The target is a BLUF domain-containing protein from Roseobacteraceae.

Target sequence: MIRAVLYQSTAKTDFPSTADHDILETAWRHNGEMGVTGYLLRTPTQYFQLLEGGDDVLDDVVGMIKKDPRHTDMKILCDNTVNERRFANWAMGYHLVTEAERDEFDGWLNDGDNFAESMISFMQLMAGRREKASPMHPQMR

Starting minibinder sequence: HRPLTPADFREIFFEYAEHFTKVAELMFPEPTVEYDEEEDGITIYDKDGNELVIVELVDHGRGWSVELRVQ

Folding the sequences together gives this model.
């Protein structure tokens, strides 16, 4: 019912880069109408992105991402059907990996066999920290 | 590339906060911005009080994030 696609690619943009907020703005304008949700993770040299949505819609979105000149060497890490969205409330989340997080992150990448699962878990961990820390609305404070 | 310094980190945060404030003002009527001095973050709301954007420095330099909410 819901398709989930995780990819990895090599960034051709600087780190840190204003190009990343242009990517996010484009995602924001389109993903709500297209029923796409997800999470984008940026490291010094790589993008990782989970996309969730309808089958036909994700074919179109992945096709456009493959042609995006801001990255290269795109590799699908997983592509499957899930029972429910992991990022249902987010047109797109985004996390910039710092030097402090790199050793922890690289340990997961080097474990190999469960890399896609580890990456999605990391995205969910980052998303969970923000939801716990942020109130919903100033009026409710 | 070189490691991010605390100054680089804050510059990126403010650049993204400013950028998404401008984008929210273009996309939505009457957005409001709340700055959270304790968490070093901003939240942008629509006219009905729904969260549109959260830009936040993550604790202890462990990260930096932006969240764009479904409309």
């Amino acid at each position: 019912m819901i398709r989930a696609v995780l990819y990895q690619s090599t960034a051709k943009t600087d780190f840190p880069s204003t190009a990343d907020h242009d990517i996010l703005e484009t995602a924001w304008r389109h993903n709500g109408e297209m029923g796409v949700t997800g999470y984008l993770l940026r490291t010094p040299t790589q993008y990782f992105q989970l996309l969730e949505g309808g089958d036909d819609v994700l074919d179109d979105v992945v096709g456009m991402i493959k042609k995006d000149p801001r990255h290269t060497d795109m590799k699908i890490l997983c592509d499957n059907t899930v029972n429910e969205r992991r990022f249902a409330n987010w047109a797109m989340g985004y996390h910039l990996v710092t030097e402090a997080e790199r050793d922890e992150f690289d340990g997961w990448l080097n474990d190999g066999d469960n890399f896609a699962e580890s990456m999605i878990s990391f995205m969910q961990l980052m998303a969970g920290r923000r939801e716990k820390a942020s109130p919903m609305h100033p009026q409710m404070r | 590339h070189r490691p991010l310094t605390p100054a680089d980190f804050r510059e990126i945060f403010f650049e993204y906060a400013e950028h998404f404030t401008k984008v929210a003002e273009l996309m939505f009527p009457e957005p409001t911005v709340e700055y959270d001095e304790e968490e070093d973050g901003i939240t942008i709301y629509d006219k009905d009080g729904n969260e549109l954007v959260i830009v936040e420095l993550v604790d202890h330099g462990r990260g930096w994030s932006v969240e764009l909410r479904v409309q």

Every structure and binding outcome here is a computed prediction, and none has been measured.

## Trial 1: W64V and E67G

Q: Do W64V and E67G together raise the starting binder's predicted affinity?

A: Yes, predicted affinity improves greatly. Both sit in the binder's fourth strand. Val64 gives up the tryptophan's packing against target Tyr94 and Leu96, but keeps the backbone pairing with Leu96 and adds a hydrogen bond from its backbone to target His95. Gly67 loses the glutamate's salt bridge to target Arg130, while binder Tyr16 now reaches target Tyr94. Smaller side chains may let the strand settle better, though neither mutation can be credited alone. This variant becomes the template, the best design so far, on which new mutations are made.

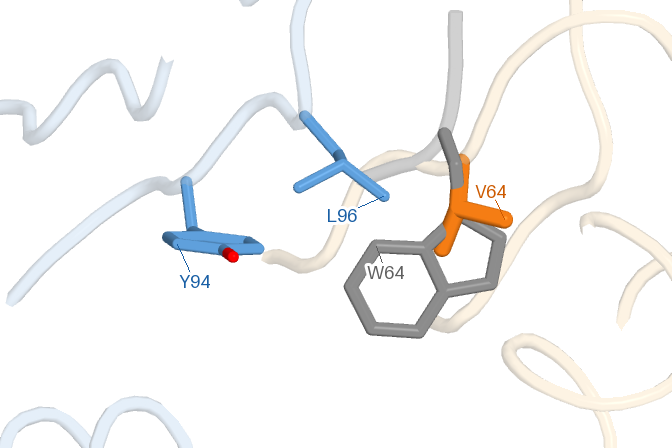
W64V beside target Tyr94 and Leu96, with the old side chain gray, the new one orange and target residues blue. Dashes in these pictures mark polar contacts in a single prediction; the text follows the consensus of the predictions, so the two can differ.

## Trial 2: D59N

Q: How should the D59N variant rank against the template?

A: About level in predicted binding. In a binder loop, Asp59 only grazes target Thr98, whereas Asn59 hydrogen-bonds to target Glu101 and Arg129. The new bonds bring no clear benefit, and the template stays.

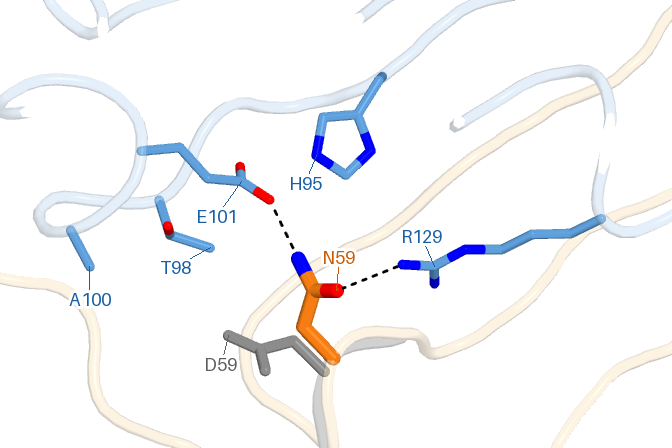
D59N with target His95, Thr98, Ala100, Glu101 and Arg129.

## Trial 3: A24Y

Q: Is the A24Y variant expected to bind more tightly than the template?

A: No; predicted binding is far weaker. Ala24, in the binder's helix, lightly touches target Trp28. Tyrosine finds no lasting target contact, and binder Leu52 loses its packing against Trp28. The large ring probably disturbs the cluster around that tryptophan, and Ala24 is kept.

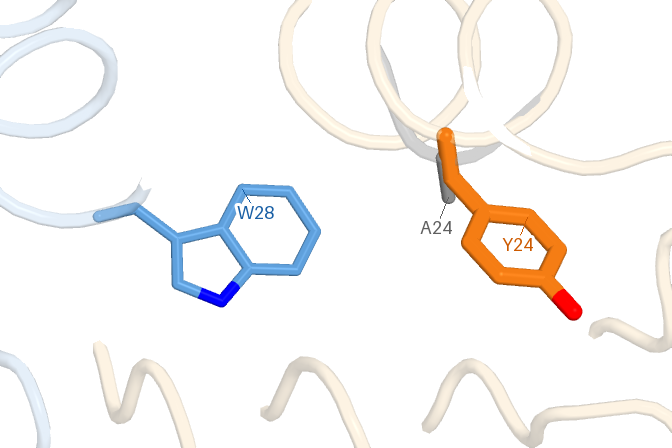
A24Y beside target Trp28.

## Trial 4: V64E

Q: Is V64E a gain-of-affinity mutation in the model?

A: No, it sharply reduces predicted affinity. The binder shifts, and its residue 64 loses the backbone hydrogen bonds to target His95 and Leu96. Along the same strand, binder Val66 comes away from target Tyr94. A charged side chain less suited to strands than valine seems to undo the pairing, so the template keeps Val64.

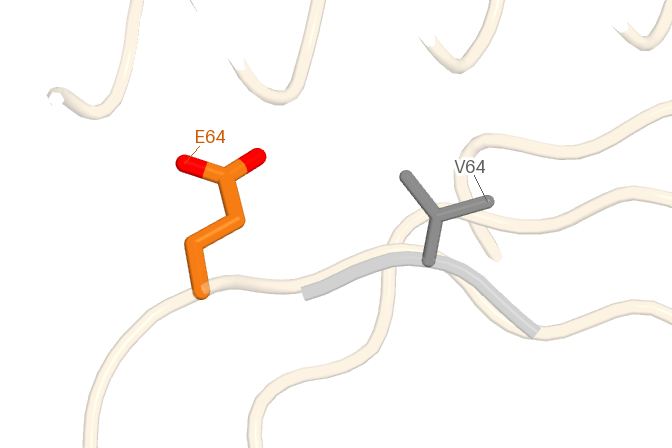
V64E, with the old binder laid onto the new pose.

## Trial 5: A24V and D36A

Q: Where does a variant with A24V and D36A rank?

A: Roughly level with the template in predicted binding. Binder Val24 rests against target Trp28, which alanine only brushed, so there appears to be room for valine though not tyrosine. Position 36, in the binder's first strand, has no stable target contact either way. Neither mutation is carried forward.

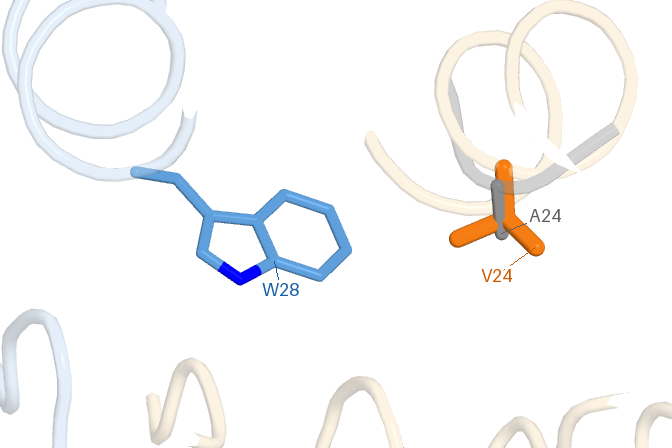
A24V next to target Trp28.

## Trial 6: L52F

Q: Does L52F make the modelled binding tighter?

A: No; binding is predicted to be weaker. Both leucine and phenylalanine at this third-strand position lie against target Trp28. However, binder Met27 loses target Arg29, and the backbone of binder Val64 loses its bond to target His95. The larger, more rigid side chain may nudge the interface out of place. Leu52 stays.

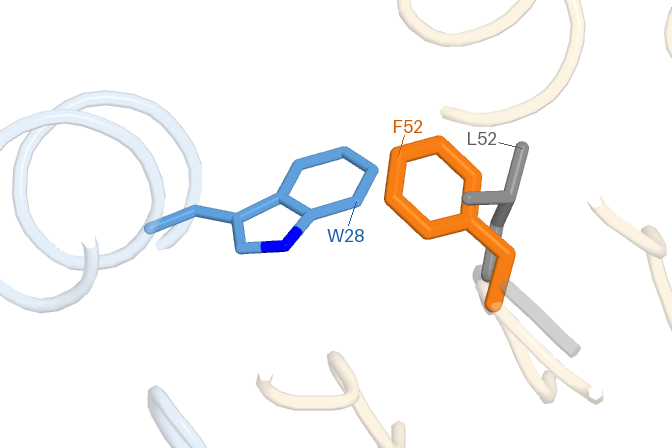
L52F beside target Trp28.

## Trial 7: Y16F and S65D

Q: Do Y16F and S65D bring a gain in affinity?

A: No, predicted affinity is about the same. On the binder's helix, Phe16 still meets target His21 and Tyr94, but without a hydroxyl it loses the hydrogen bond to Tyr94. On the fourth strand, Asp65 bonds to target His95 as serine did and adds a salt bridge to target Arg129. The changes may cancel, or both may matter little. The template is unchanged.

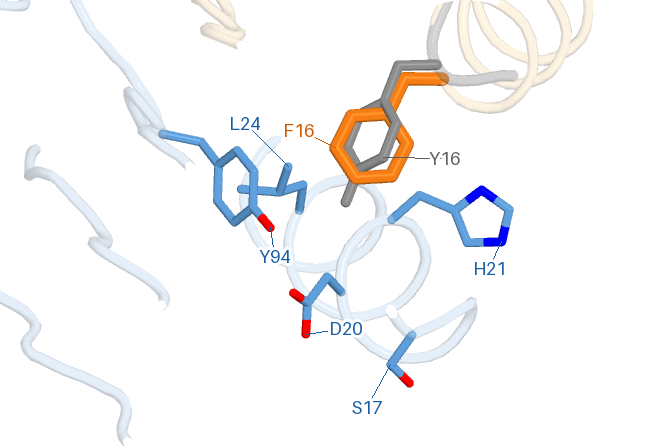
Y16F among target Ser17, Asp20, His21, Leu24 and Tyr94.

## Trial 8: Y16H and G63L

Q: How should Y16H with G63L be ranked against the template?

A: Far below it in predicted binding. Binder His16 hydrogen-bonds to target His21 but no longer reaches target Tyr94. In the fourth strand, Leu63 presses on target His95, which loses its bond to the backbone of binder Val64. Either the smaller, more polar ring or the bulk replacing glycine could be responsible. Both mutations are dropped.

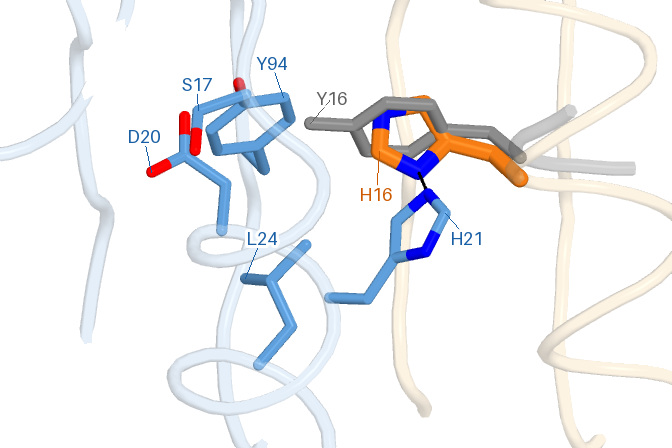
Y16H among target Ser17, Asp20, His21, Leu24 and Tyr94.

## Trial 9: I54E

Q: Is the I54E variant predicted to hold the target more tightly?

A: No, computed binding is essentially unchanged. Ile54, in the binder's third strand, lies against target Trp90 and Arg130. Glutamate gives up Trp90 but forms a salt bridge with Arg130, apparently an even trade of nonpolar contact for charge pairing. The template retains Ile54.

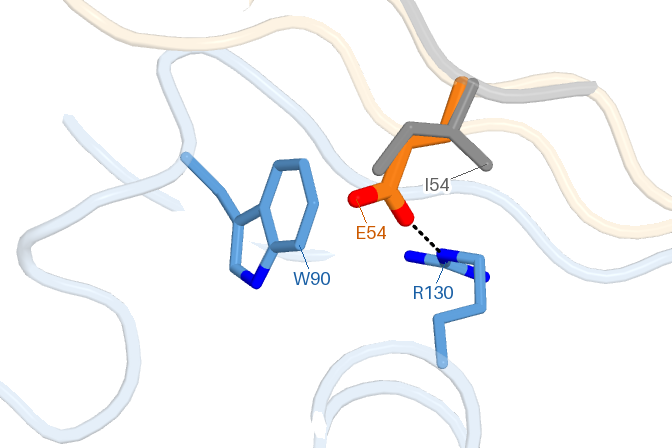
I54E with target Trp90 and Arg130.

## Trial 10: F9I

Q: Is F9I a gain-of-affinity mutation?

A: Yes, predicted affinity improves. This binder helix position switches its packing from target Leu96 to Thr98. The backbone of binder Arg62 gains a hydrogen bond to Thr98, and binder Asp59 comes up against target Glu101, close to the like charge of Glu104. The smaller side chain may let this end of the binder sit closer. F9I joins the template.

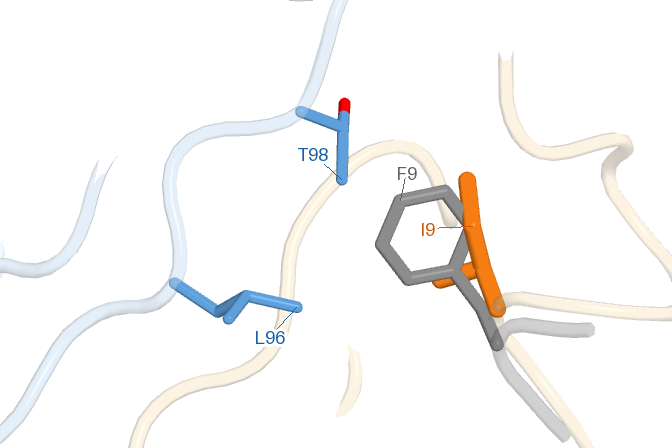
F9I with target Leu96 and Thr98.

## Trial 11: I9L and I12R

Q: Where do I9L and I12R place the binder relative to the template?

A: Below it in predicted binding. Both are in the helix. Binder Leu9 keeps the contact with target Thr98, but Arg12 touches only target Pro16, where isoleucine also reached Leu96. A charge between those nonpolar residues is a plausible cause, although the two mutations are not tested separately. Both isoleucines stay.

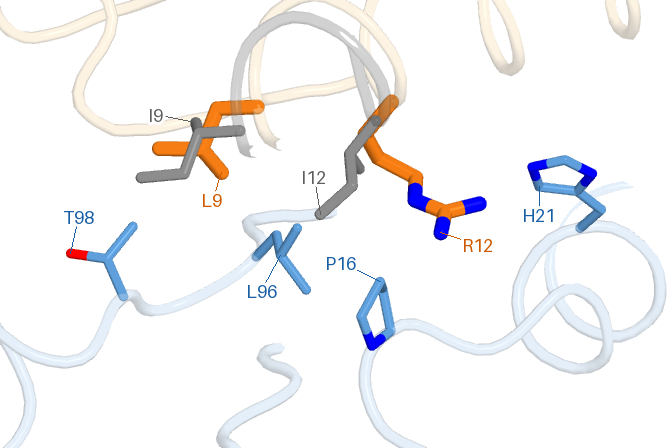
I12R and I9L with target Pro16, His21, Leu96 and Thr98.

## Trial 12: G41V and D59N

Q: With G41V and D59N, is the binder expected to bind more tightly?

A: Yes, predicted binding is tighter. Position 41, in the binder's second strand, makes no persistent target contact before or after. Binder Asp59 sits near the negative charges of target Glu101 and Glu104, and neutral Asn59 hydrogen-bonds to both. D59N made no clear difference in trial 2, so it may be relieving a repulsion that arrived with F9I, though G41V could also contribute. Both enter the template.

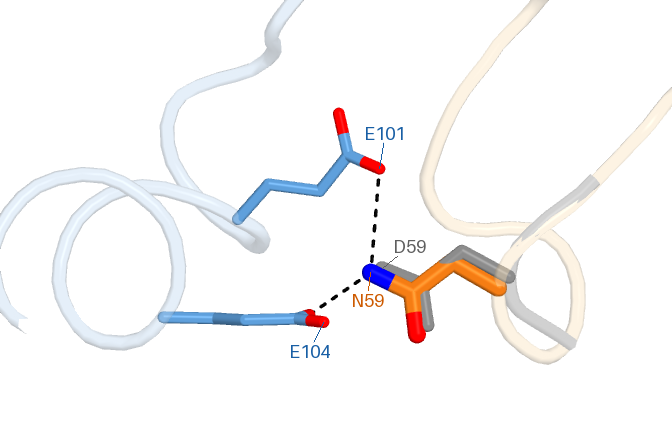
D59N with target Glu101 and Glu104.

## Trial 13: F28V and L52F

Q: Does pairing F28V with L52F increase the computed affinity?

A: No, it reduces predicted affinity. Phe28, in a binder loop, leans on target Trp28, and the shorter valine loses that contact. Binder Phe52 still meets Trp28, while binder Leu68 loses its packing with target Met92. L52F was unfavorable alone, so the share due to F28V is uncertain. Neither is kept.

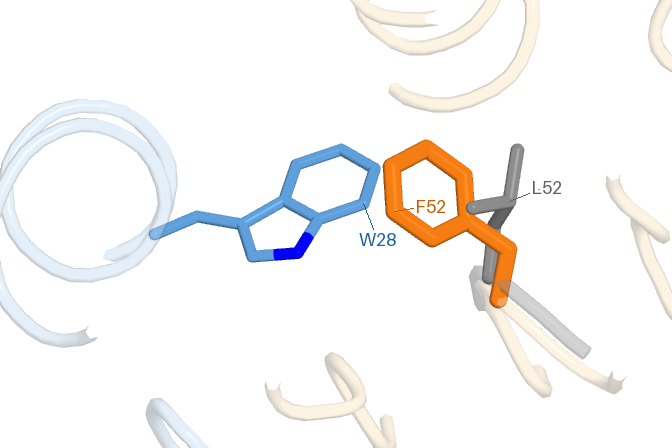
L52F next to target Trp28.

## Trial 14: Y16F and G63A

Q: How does the variant with Y16F and G63A rank?

A: About level with the template in predicted binding. Binder Phe16 again loses the hydrogen bond to target Tyr94, but contacts target His21, Leu24 and Tyr94. Binder Ala63, like glycine, only skims the target. Two level results with Y16F suggest that the ring matters more than its hydroxyl. The template stands.

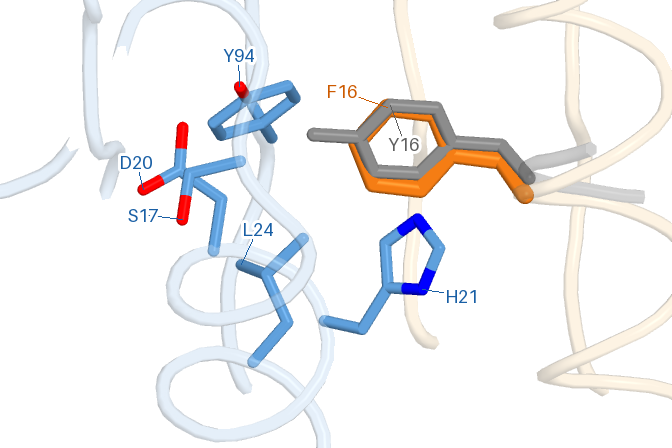
Y16F with target Ser17, Asp20, His21, Leu24 and Tyr94.

## Trial 15: V64T

Q: Does the V64T variant bind more tightly in the model?

A: No; predicted binding is much weaker. Threonine is close to valine in shape, yet the binder shifts and its residue 64 loses the backbone bonds to target His95 and Leu96. Tryptophan and valine both support pairing with Leu96, while glutamate and threonine both lose it, which points to polarity as the likely problem. Val64 remains.

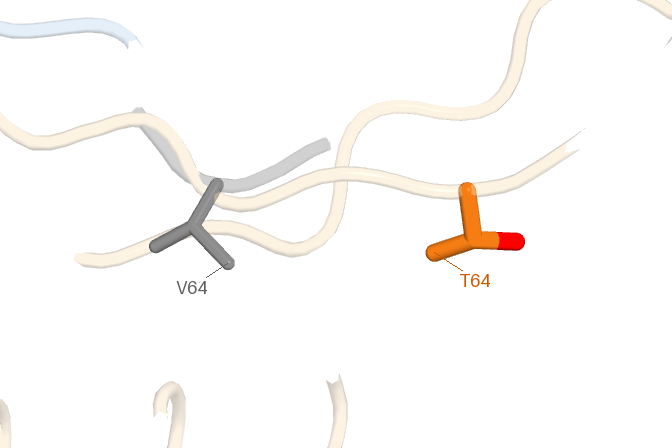
V64T, with the old binder superimposed on the new pose.

## Trial 16: E15M

Q: Is E15M a gain-of-affinity mutation?

A: No, predicted affinity is essentially unchanged. Glutamate and methionine at this binder helix position both make only glancing contact with target His21. Contacts come and go elsewhere without a clear net effect, and the mutation is not adopted.

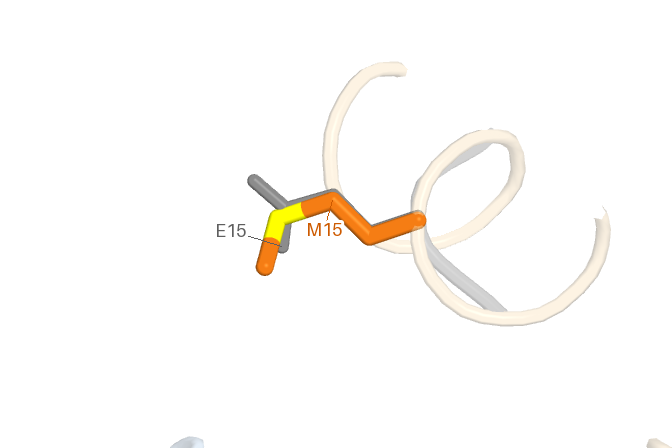
A close-up of E15M on the binder.

## What the target wants

The best design overall is the template from trial 12, carrying F9I, G41V, D59N, W64V and E67G. It is predicted to bind far better than the start, and its interface is modelled with confidence.

Final sequence: HRPLTPADIREIFFEYAEHFTKVAELMFPEPTVEYDEEEDVITIYDKDGNELVIVELVNHGRGVSVGLRVQ

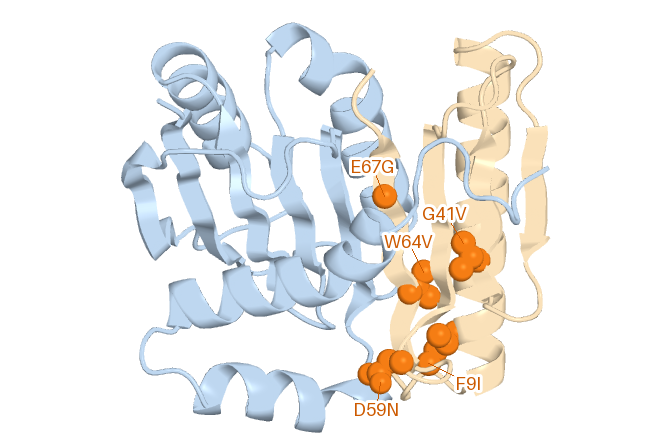
The whole final complex, with the target pale blue, the binder pale orange and side chains that differ from the start as orange spheres.

The predictions favor a binder strand that pairs backbone to backbone with the target. Binder Val64 pairs with target Leu96, Val66 with Tyr94, Leu68 with Ala91 and Met92, and Val70 with Asn89. Position 64 appears to need a nonpolar side chain, and the best combination tried is valine there with glycine at 67. Glutamate and even threonine at 64 are strongly disfavored.

They also favor a closely fitted nonpolar cluster around target Trp28, including binder Phe20, Val23, Met27, Phe28, Leu52, Val53 and Leu68. Extra aromatic bulk is best avoided: binder position 24 should stay small, and leucine does better than phenylalanine at 52.

Along the binder's helix, the predictions favor isoleucine at 9 and 12, and tyrosine or phenylalanine at 16 against target His21 and Tyr94. Arg12, His16 and the strand's Leu63 are suspect binder residues, though each appears only alongside another mutation. Where binder position 59 approaches target Glu101 and Glu104, a neutral hydrogen-bonding side chain appears preferable to an acid. Variants that add salt bridges to target Arg129 or Arg130 show no predicted gain, so preserving the strand pairing and the fit around Trp28 comes first.